Target, a PTS EIIB type-2 domain-containing protein from Bacillota: MKKKILVACGAGVCTSTVALQKLQAKMAEEGLADQVAYGQCSVADLPMNAENYDVVVTTSRVEGDYGTPVVFGLPFITSIGMDDCVDEILDILEL

Starting nanobody, numbered sequentially along the chain: QVQLQESGGGLVQPGGSLRLSCAASGDISNLYVVGWYRQSPGKQRELVATIDSDGFPYHVYSVKGRFTISRENAKNAWYLQMNSLKPEDTGVYYCHALTFDLRQSWGQGTQVTVSS

Backbone model:
Amino acid sequence: MKKKILVACGAGVCTSTVALQKLQAKMAEEGLADQVAYGQCSVADLPMNAENYDVVVTTSRVEGDYGTPVVFGLPFITSIGMDDCVDEILDILEL
Amino acid sequence: QVQLQESGGGLVQPGGSLRLSCAASGDISNLYVVGWYRQSPGKQRELVATIDSDGFPYHVYSVKGRFTISRENAKNAWYLQMNSLKPEDTGVYYCHALTFDLRQSWGQGTQVTVSS
């Protein structure tokens, strides 16, 4: 059964597409491309969408508890700390 | 196109305080996330804190409660108030800006040394 990753960005910025592309490349490098599925939304839509996913990766800081683990994905934009961020995601997904 | 200049670094005793400032100039209408990174000797550059264009801050766990990032949009500046400084906070501190079109800009760095 595929694990589901939701990538979210703040209002007015479409950085989630860049973060998604880099995350997909990292998953392919790990040999995990066929074990994960992805969605995208805005941070404003997290209350409605997060429950359908196993982890949320955001490119902006969010407050609140959406019932799904949230990982701060700025490393996918900056390329600083990206391996640590992937490790956190994989730990949450138990992959 | 975005130029960043840090100030406020220096030598301080453990338990002391410093306030770092970053002033941005150039094509500043497009700043999305700004922040501070640091690099200790022999280590890679690491995130310390960010603040987005809506004013939402993030601080890494090792500095949470001791450091406070703030942003002054009217002056195109952001600040890092560093309290209760420890020797492990020693390093070169870099201000950083990420634009909405995903360009990154870095300052040249300011040395912070925490030593008795």

All structures and changes in binding described here are computed predictions, untested by experiment.

## Step 1: Y58Q+L102P

With the starting nanobody as the template, what does Y58Q+L102P do?

Prediction: The variant is predicted to bind more weakly, so the template stays. Binder Tyr58 had rested against target Arg61 and Phe72, and binder Leu102 against Thr15 and Val18 on a target helix. The variant cannot be placed reliably. Losing the aromatic ring or constraining CDR3 with proline could each be responsible.

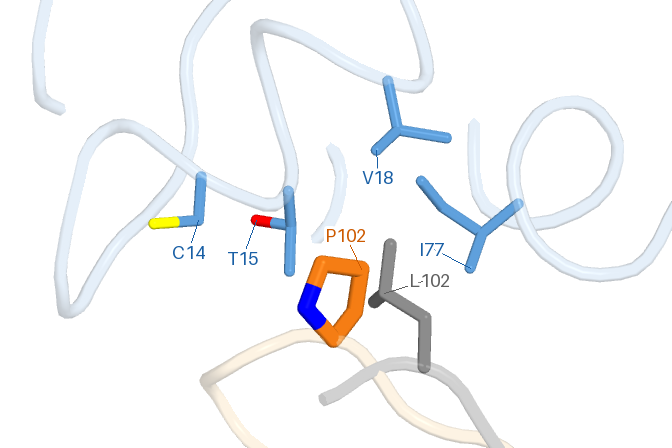
L102P near target Thr15, Val18 and Ile77, with the old side chain gray, the new one orange and target residues blue. Throughout, dashed lines are the polar contacts of just the one model drawn; some don't hold up in repeat predictions, and the text doesn't count them.

## Step 2: D52E

Does lengthening a CDR2 side chain with D52E matter?

Prediction: Predicted binding is essentially unchanged, and the substitution is not kept. Binder Asp52 only grazes target Ser60 and Arg61. Glutamate, one carbon longer, lies against Ser60 and hydrogen-bonds to the Arg61 backbone, but these contacts bring no clear gain.

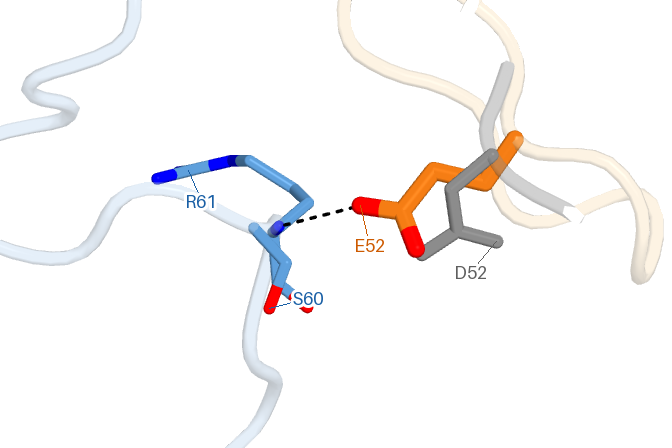
D52E beside target Ser60 and Arg61.

## Step 3: D52A+L98K+F100P

How does D52A+L98K+F100P fare?

Prediction: It is predicted to bind far more weakly and is dropped. In the template, Asp52 contributes little contact, while CDR3 residues Leu98 and Phe100 meet target Ile77 and Val13. No dependable complex emerges for the variant. A charge and a proline plausibly suit those nonpolar partners poorly, though their effects cannot be separated.

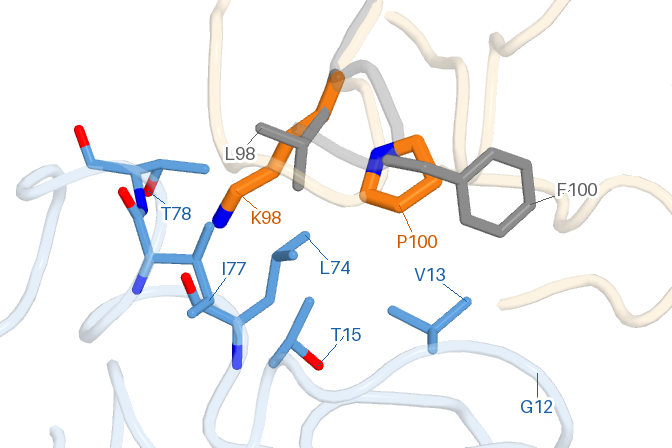
L98K+F100P laid onto the template's pose, near target Val13 and Ile77.

## Step 4: Y32W+D52E+F56L

What follows from changing CDR1 and CDR2 together with Y32W+D52E+F56L?

Prediction: This design is predicted to bind more tightly and becomes the template. Binder Trp32 keeps the contact with target Thr15 but gives up tyrosine's contact with Val13 and its hydrogen bond to the Thr59 backbone. Binder Glu52 engages target Ser60 and the Arg61 backbone. Binder Leu56 settles against target Arg61 and Glu63, where phenylalanine only brushed Glu63. Elsewhere, binder Leu102 leaves target Val18.

Since D52E alone was neutral, the gain probably involves one or both of the other substitutions, perhaps in concert with it.

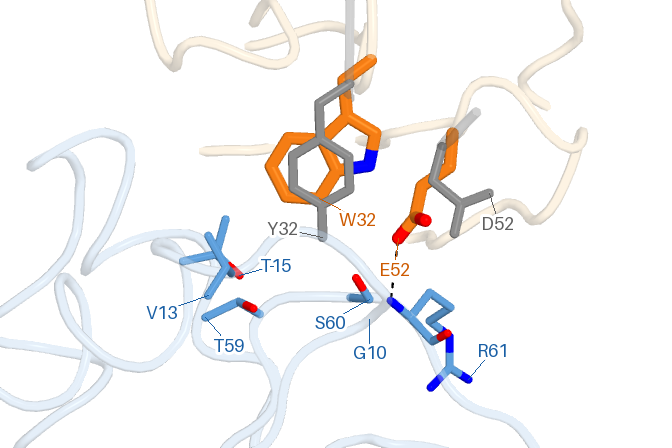
Y32W+D52E with target Val13, Thr15, Thr59, Ser60 and Arg61.

## Step 5: F100I

What happens when F100I trades a CDR3 ring for a branched chain?

Prediction: The variant is predicted to bind about as tightly as the template, which is retained. Binder Phe100 has no persistent contact in this template. Isoleucine reaches target Val13, and binder Leu102 picks up target Ile77. Position 100 seems to accept either hydrophobic shape.

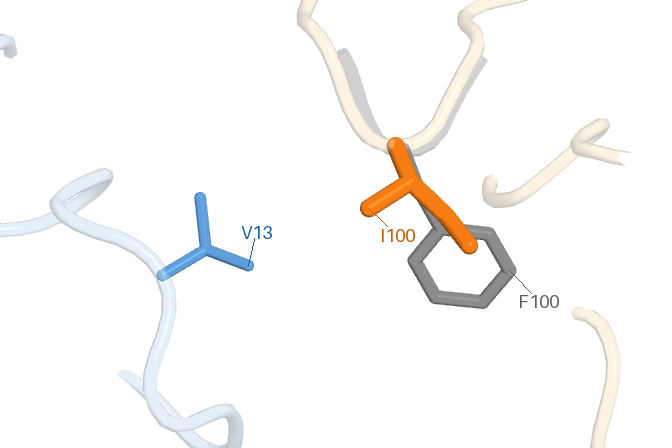
F100I next to target Val13.

## Step 6: L56I+Y58H+L98N

What is the effect of L56I+Y58H+L98N?

Prediction: Much weaker binding is predicted, and the template stands. The replaced binder residues had covered target Arg61, Glu63, Phe72 and Ile77, and the variant finds no convincing placement. Histidine's smaller ring and asparagine's polar amide may cover the hydrophobic residues less well.

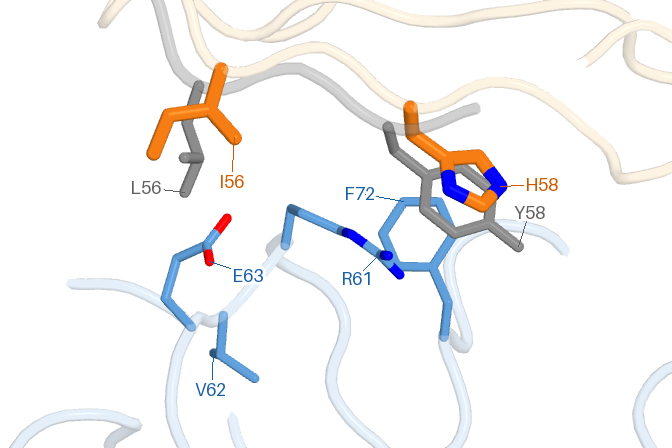
Y58H+L56I near target Arg61, Glu63 and Phe72.

## Step 7: T50Q

How does CDR2 respond to the longer polar side chain of T50Q?

Prediction: The nanobody is predicted to bind more weakly, so Thr50 stays. This threonine skims target Phe72 and Leu74. Glutamine makes fuller contact with Phe72, and binder Trp32 gains Leu74, but binder Tyr58 loses Phe72 and binder Leu56 loses target Glu63. Glutamine may win its contact by displacing more useful ones.

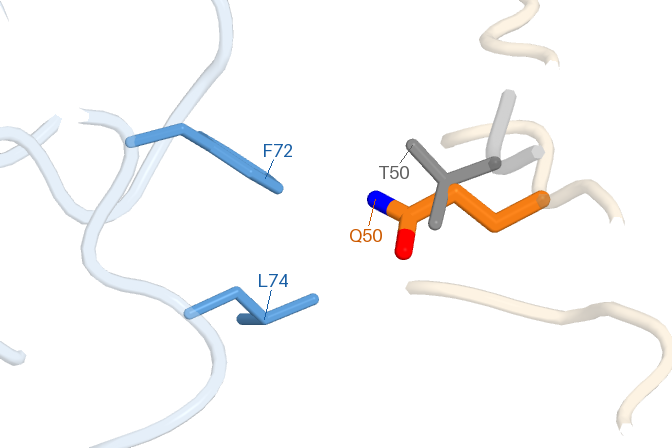
T50Q beside target Phe72 and Leu74.

## Step 8: W32Y+L98T

What if tyrosine returns to CDR1 as part of W32Y+L98T?

Prediction: Binding is predicted to weaken, and neither substitution is kept. Binder residue 32 exchanges its contact with target Thr15 for hydrogen bonds to Ser60 and the Thr59 backbone, and binder Leu102 regains target Val18. Binder Thr98, however, scarcely reaches target Ile77 and Thr78. Losing leucine's nonpolar fit against Ile77 may outweigh the new bonds, although the reversion could also cost something.

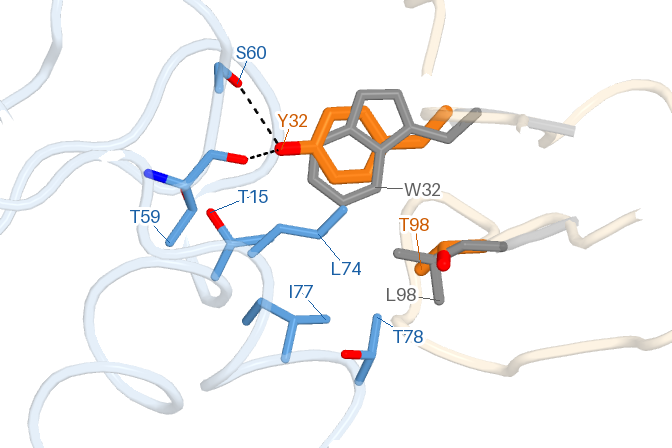
W32Y+L98T with target Thr15, Thr59, Ser60, Ile77 and Thr78.

## Step 9: L56S+P57Y

What comes of altering two CDR2 neighbors with L56S+P57Y?

Prediction: The result is predicted to bind more weakly and is set aside. Binder Leu56 lay against target Arg61 and Glu63, whereas serine only brushes Arg61. Binder Tyr57 meets Arg61 as faintly as proline did. Reduced contact or a less rigid loop could explain the decline.

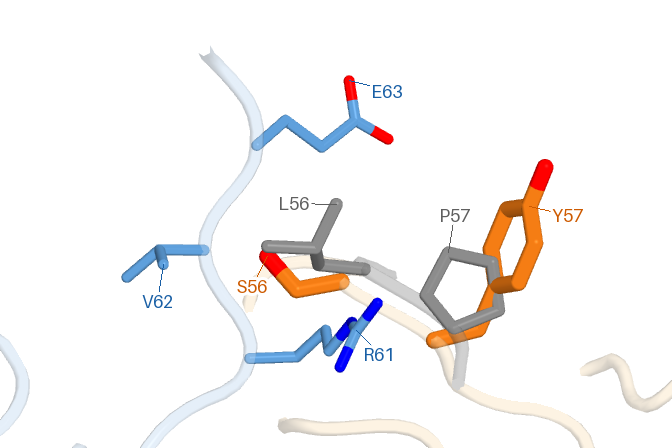
L56S+P57Y near target Arg61, Val62 and Glu63.

## Step 10: P57E+Y58R+Q104G

How does P57E+Y58R+Q104G compare with the template?

Prediction: It is predicted to bind far more weakly and goes no further. Its position on the target is uncertain. Binder Pro57 had little contact to lose, but replacing Tyr58 removes a ring from target Phe72 and could put a positive charge beside target Arg61. Glycine also removes the binder Gln104 side chain, which lay against target Thr78 and hydrogen-bonded to its backbone.

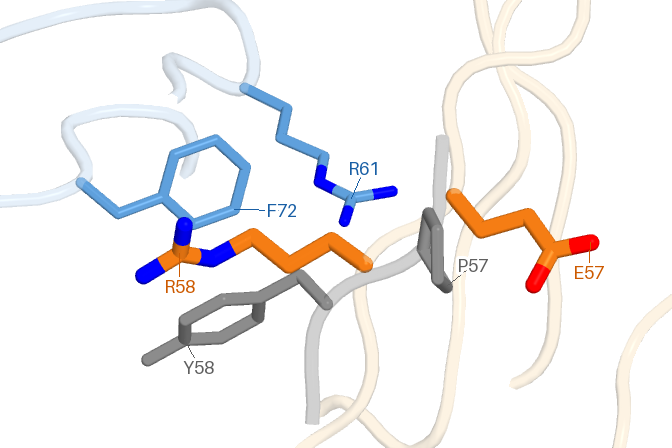
Y58R+P57E beside target Arg61 and Phe72.

## Step 11: L56I+P57A

What does L56I+P57A do, given that both positions remain nonpolar?

Prediction: The pair weakens predicted binding, leaving the template in place. Binder Ile56 holds target Arg61 but loses Glu63, and binder Ala57 lacks even proline's light contact with Arg61. As in step 9, leucine's shape, proline's rigidity or both may matter.

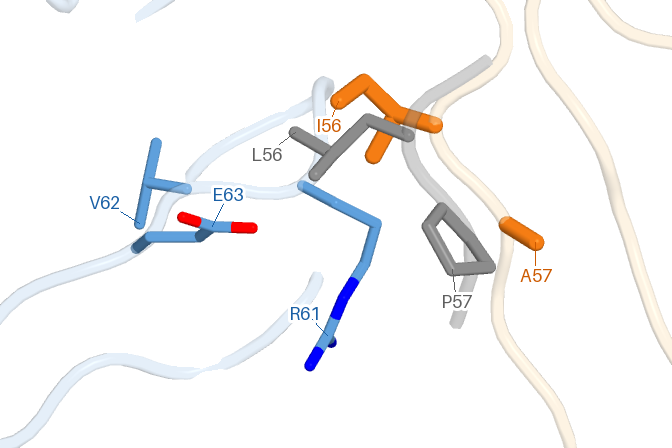
L56I+P57A with target Arg61, Val62 and Glu63.

## Step 12: L98I+Q104W

How does CDR3 take L98I+Q104W?

Prediction: This variant is predicted to bind much more weakly and is discarded. Binder Ile98 loses leucine's hold on target Ile77 and only skims Leu74 and Thr78. Binder Trp104 loses glutamine's hydrogen bond and sits loosely by target Ile77 and Thr78. This helix appears to need a particular fit that hydrophobic bulk alone cannot supply.

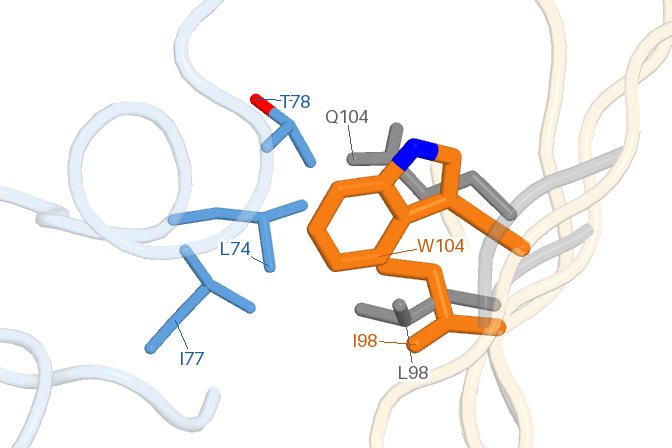
L98I+Q104W near target Leu74, Ile77 and Thr78.

## Step 13: Y58G+L98M+L102G

What results from Y58G+L98M+L102G?

Prediction: Far weaker binding is expected, so the template is unchanged. Binder Tyr58 had contacted target Arg61 and Phe72, while binder Leu98 and Leu102 met target Ile77 and Thr15. The variant has no trustworthy bound arrangement. The glycines probably remove useful surface and loosen the loops, while methionine's share is unknown.

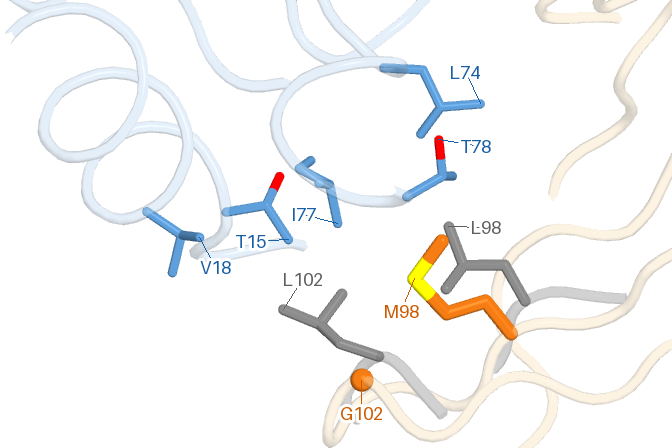
L98M+L102G with target Thr15, Val18 and Ile77.

## Step 14: T50I+L56S+Q104S

Where does T50I+L56S+Q104S lead?

Prediction: The design is predicted to bind far more weakly and is not adopted. It cannot be positioned with confidence. The serines may be too short to replace binder Leu56 at target Arg61 and Glu63, or binder Gln104 at target Thr78. The effect of isoleucine, where threonine lightly met target Phe72 and Leu74, is unresolved.

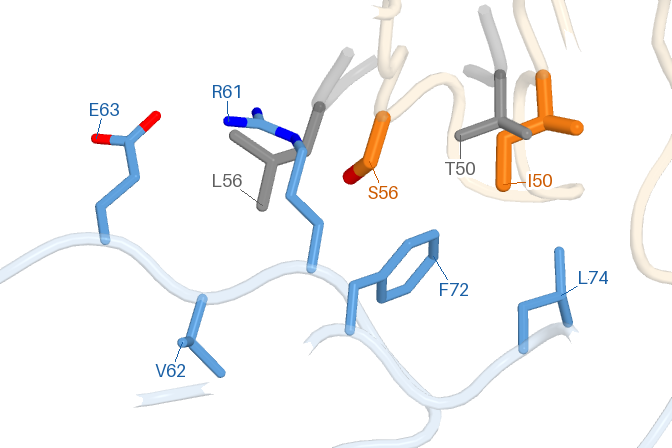
T50I+L56S near target Arg61, Glu63, Phe72 and Leu74.

## Step 15: V33Y

What happens when V33Y enlarges a CDR1 side chain?

Prediction: The nanobody is predicted to bind more tightly, making this the new template. Binder Val33 hardly reached target Leu74. Tyrosine lies against Phe72 and Leu74 and hydrogen-bonds to the target's Thr59 backbone. Binder Thr50 also closes on Phe72, and binder Glu52 gains a hydrogen bond to target Ser60. Tyrosine likely suits this spot because it offers a ring to the nonpolar patch and a hydroxyl to the nearby backbone.

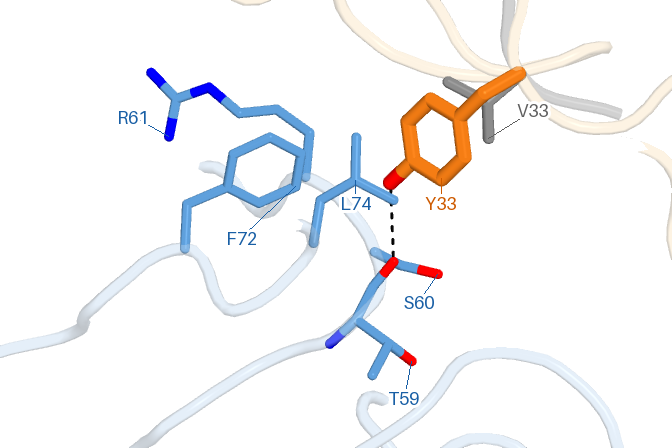
V33Y among target Thr59, Ser60, Arg61, Phe72 and Leu74.

## Step 16: I28T+D54N

Does I28T+D54N, in CDR1 and CDR2, change anything?

Prediction: Tighter binding is predicted, and both substitutions are carried forward. Binder residue 28 has no lasting target contact before or after. Binder Asn54 just grazes target Arg61, where aspartate made no stable contact. The contacts do not explain this gain.

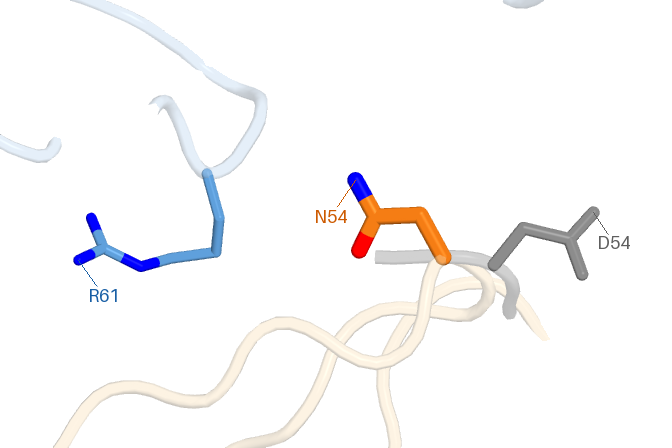
D54N beside target Arg61.

## What this target favors

The best design overall carries I28T+Y32W+V33Y+D52E+D54N+F56L. It has a confidently modeled interface and is predicted to bind far more tightly than the starting nanobody.

Final sequence: QVQLQESGGGLVQPGGSLRLSCAASGDTSNLWYVGWYRQSPGKQRELVATIESNGLPYHVYSVKGRFTISRENAKNAWYLQMNSLKPEDTGVYYCHALTFDLRQSWGQGTQVTVSS

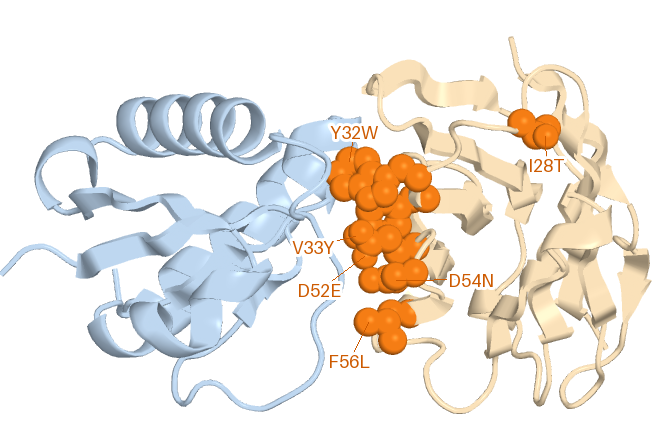
The final complex, with the target pale blue, the binder pale orange and side chains that differ from the start as orange spheres.

In CDR1, the predictions favor aromatic residues. Binder Tyr33, the only individually isolated gain, links the target's Thr59 and Arg61 backbone to its Phe72 and Leu74 patch, while binder Trp32 covers target Thr15 and Thr59.

In CDR2, they favor compact Thr50 and aromatic Tyr58 at target Phe72. Along the target loop from Ser60 to Glu63, they favor binder Glu52 for hydrogen bonding, Leu56 for close fit and Pro57, whose backbone bonds to target Arg61.

In CDR3, they favor Leu98 against target Ile77, Gln104 bonding to the backbone of target Thr78, and phenylalanine or isoleucine at position 100 near target Val13. The binder's framework aromatics Tyr37 and Trp106 cover target Ile80 but were never varied.

The predictions disfavor glutamine at binder position 50 and variants that replace Leu56, Pro57, Tyr58, Leu98, Leu102 or Gln104, even with similar side chains in some cases. Only T50Q was tried alone, so the other cautions rest on combined substitutions.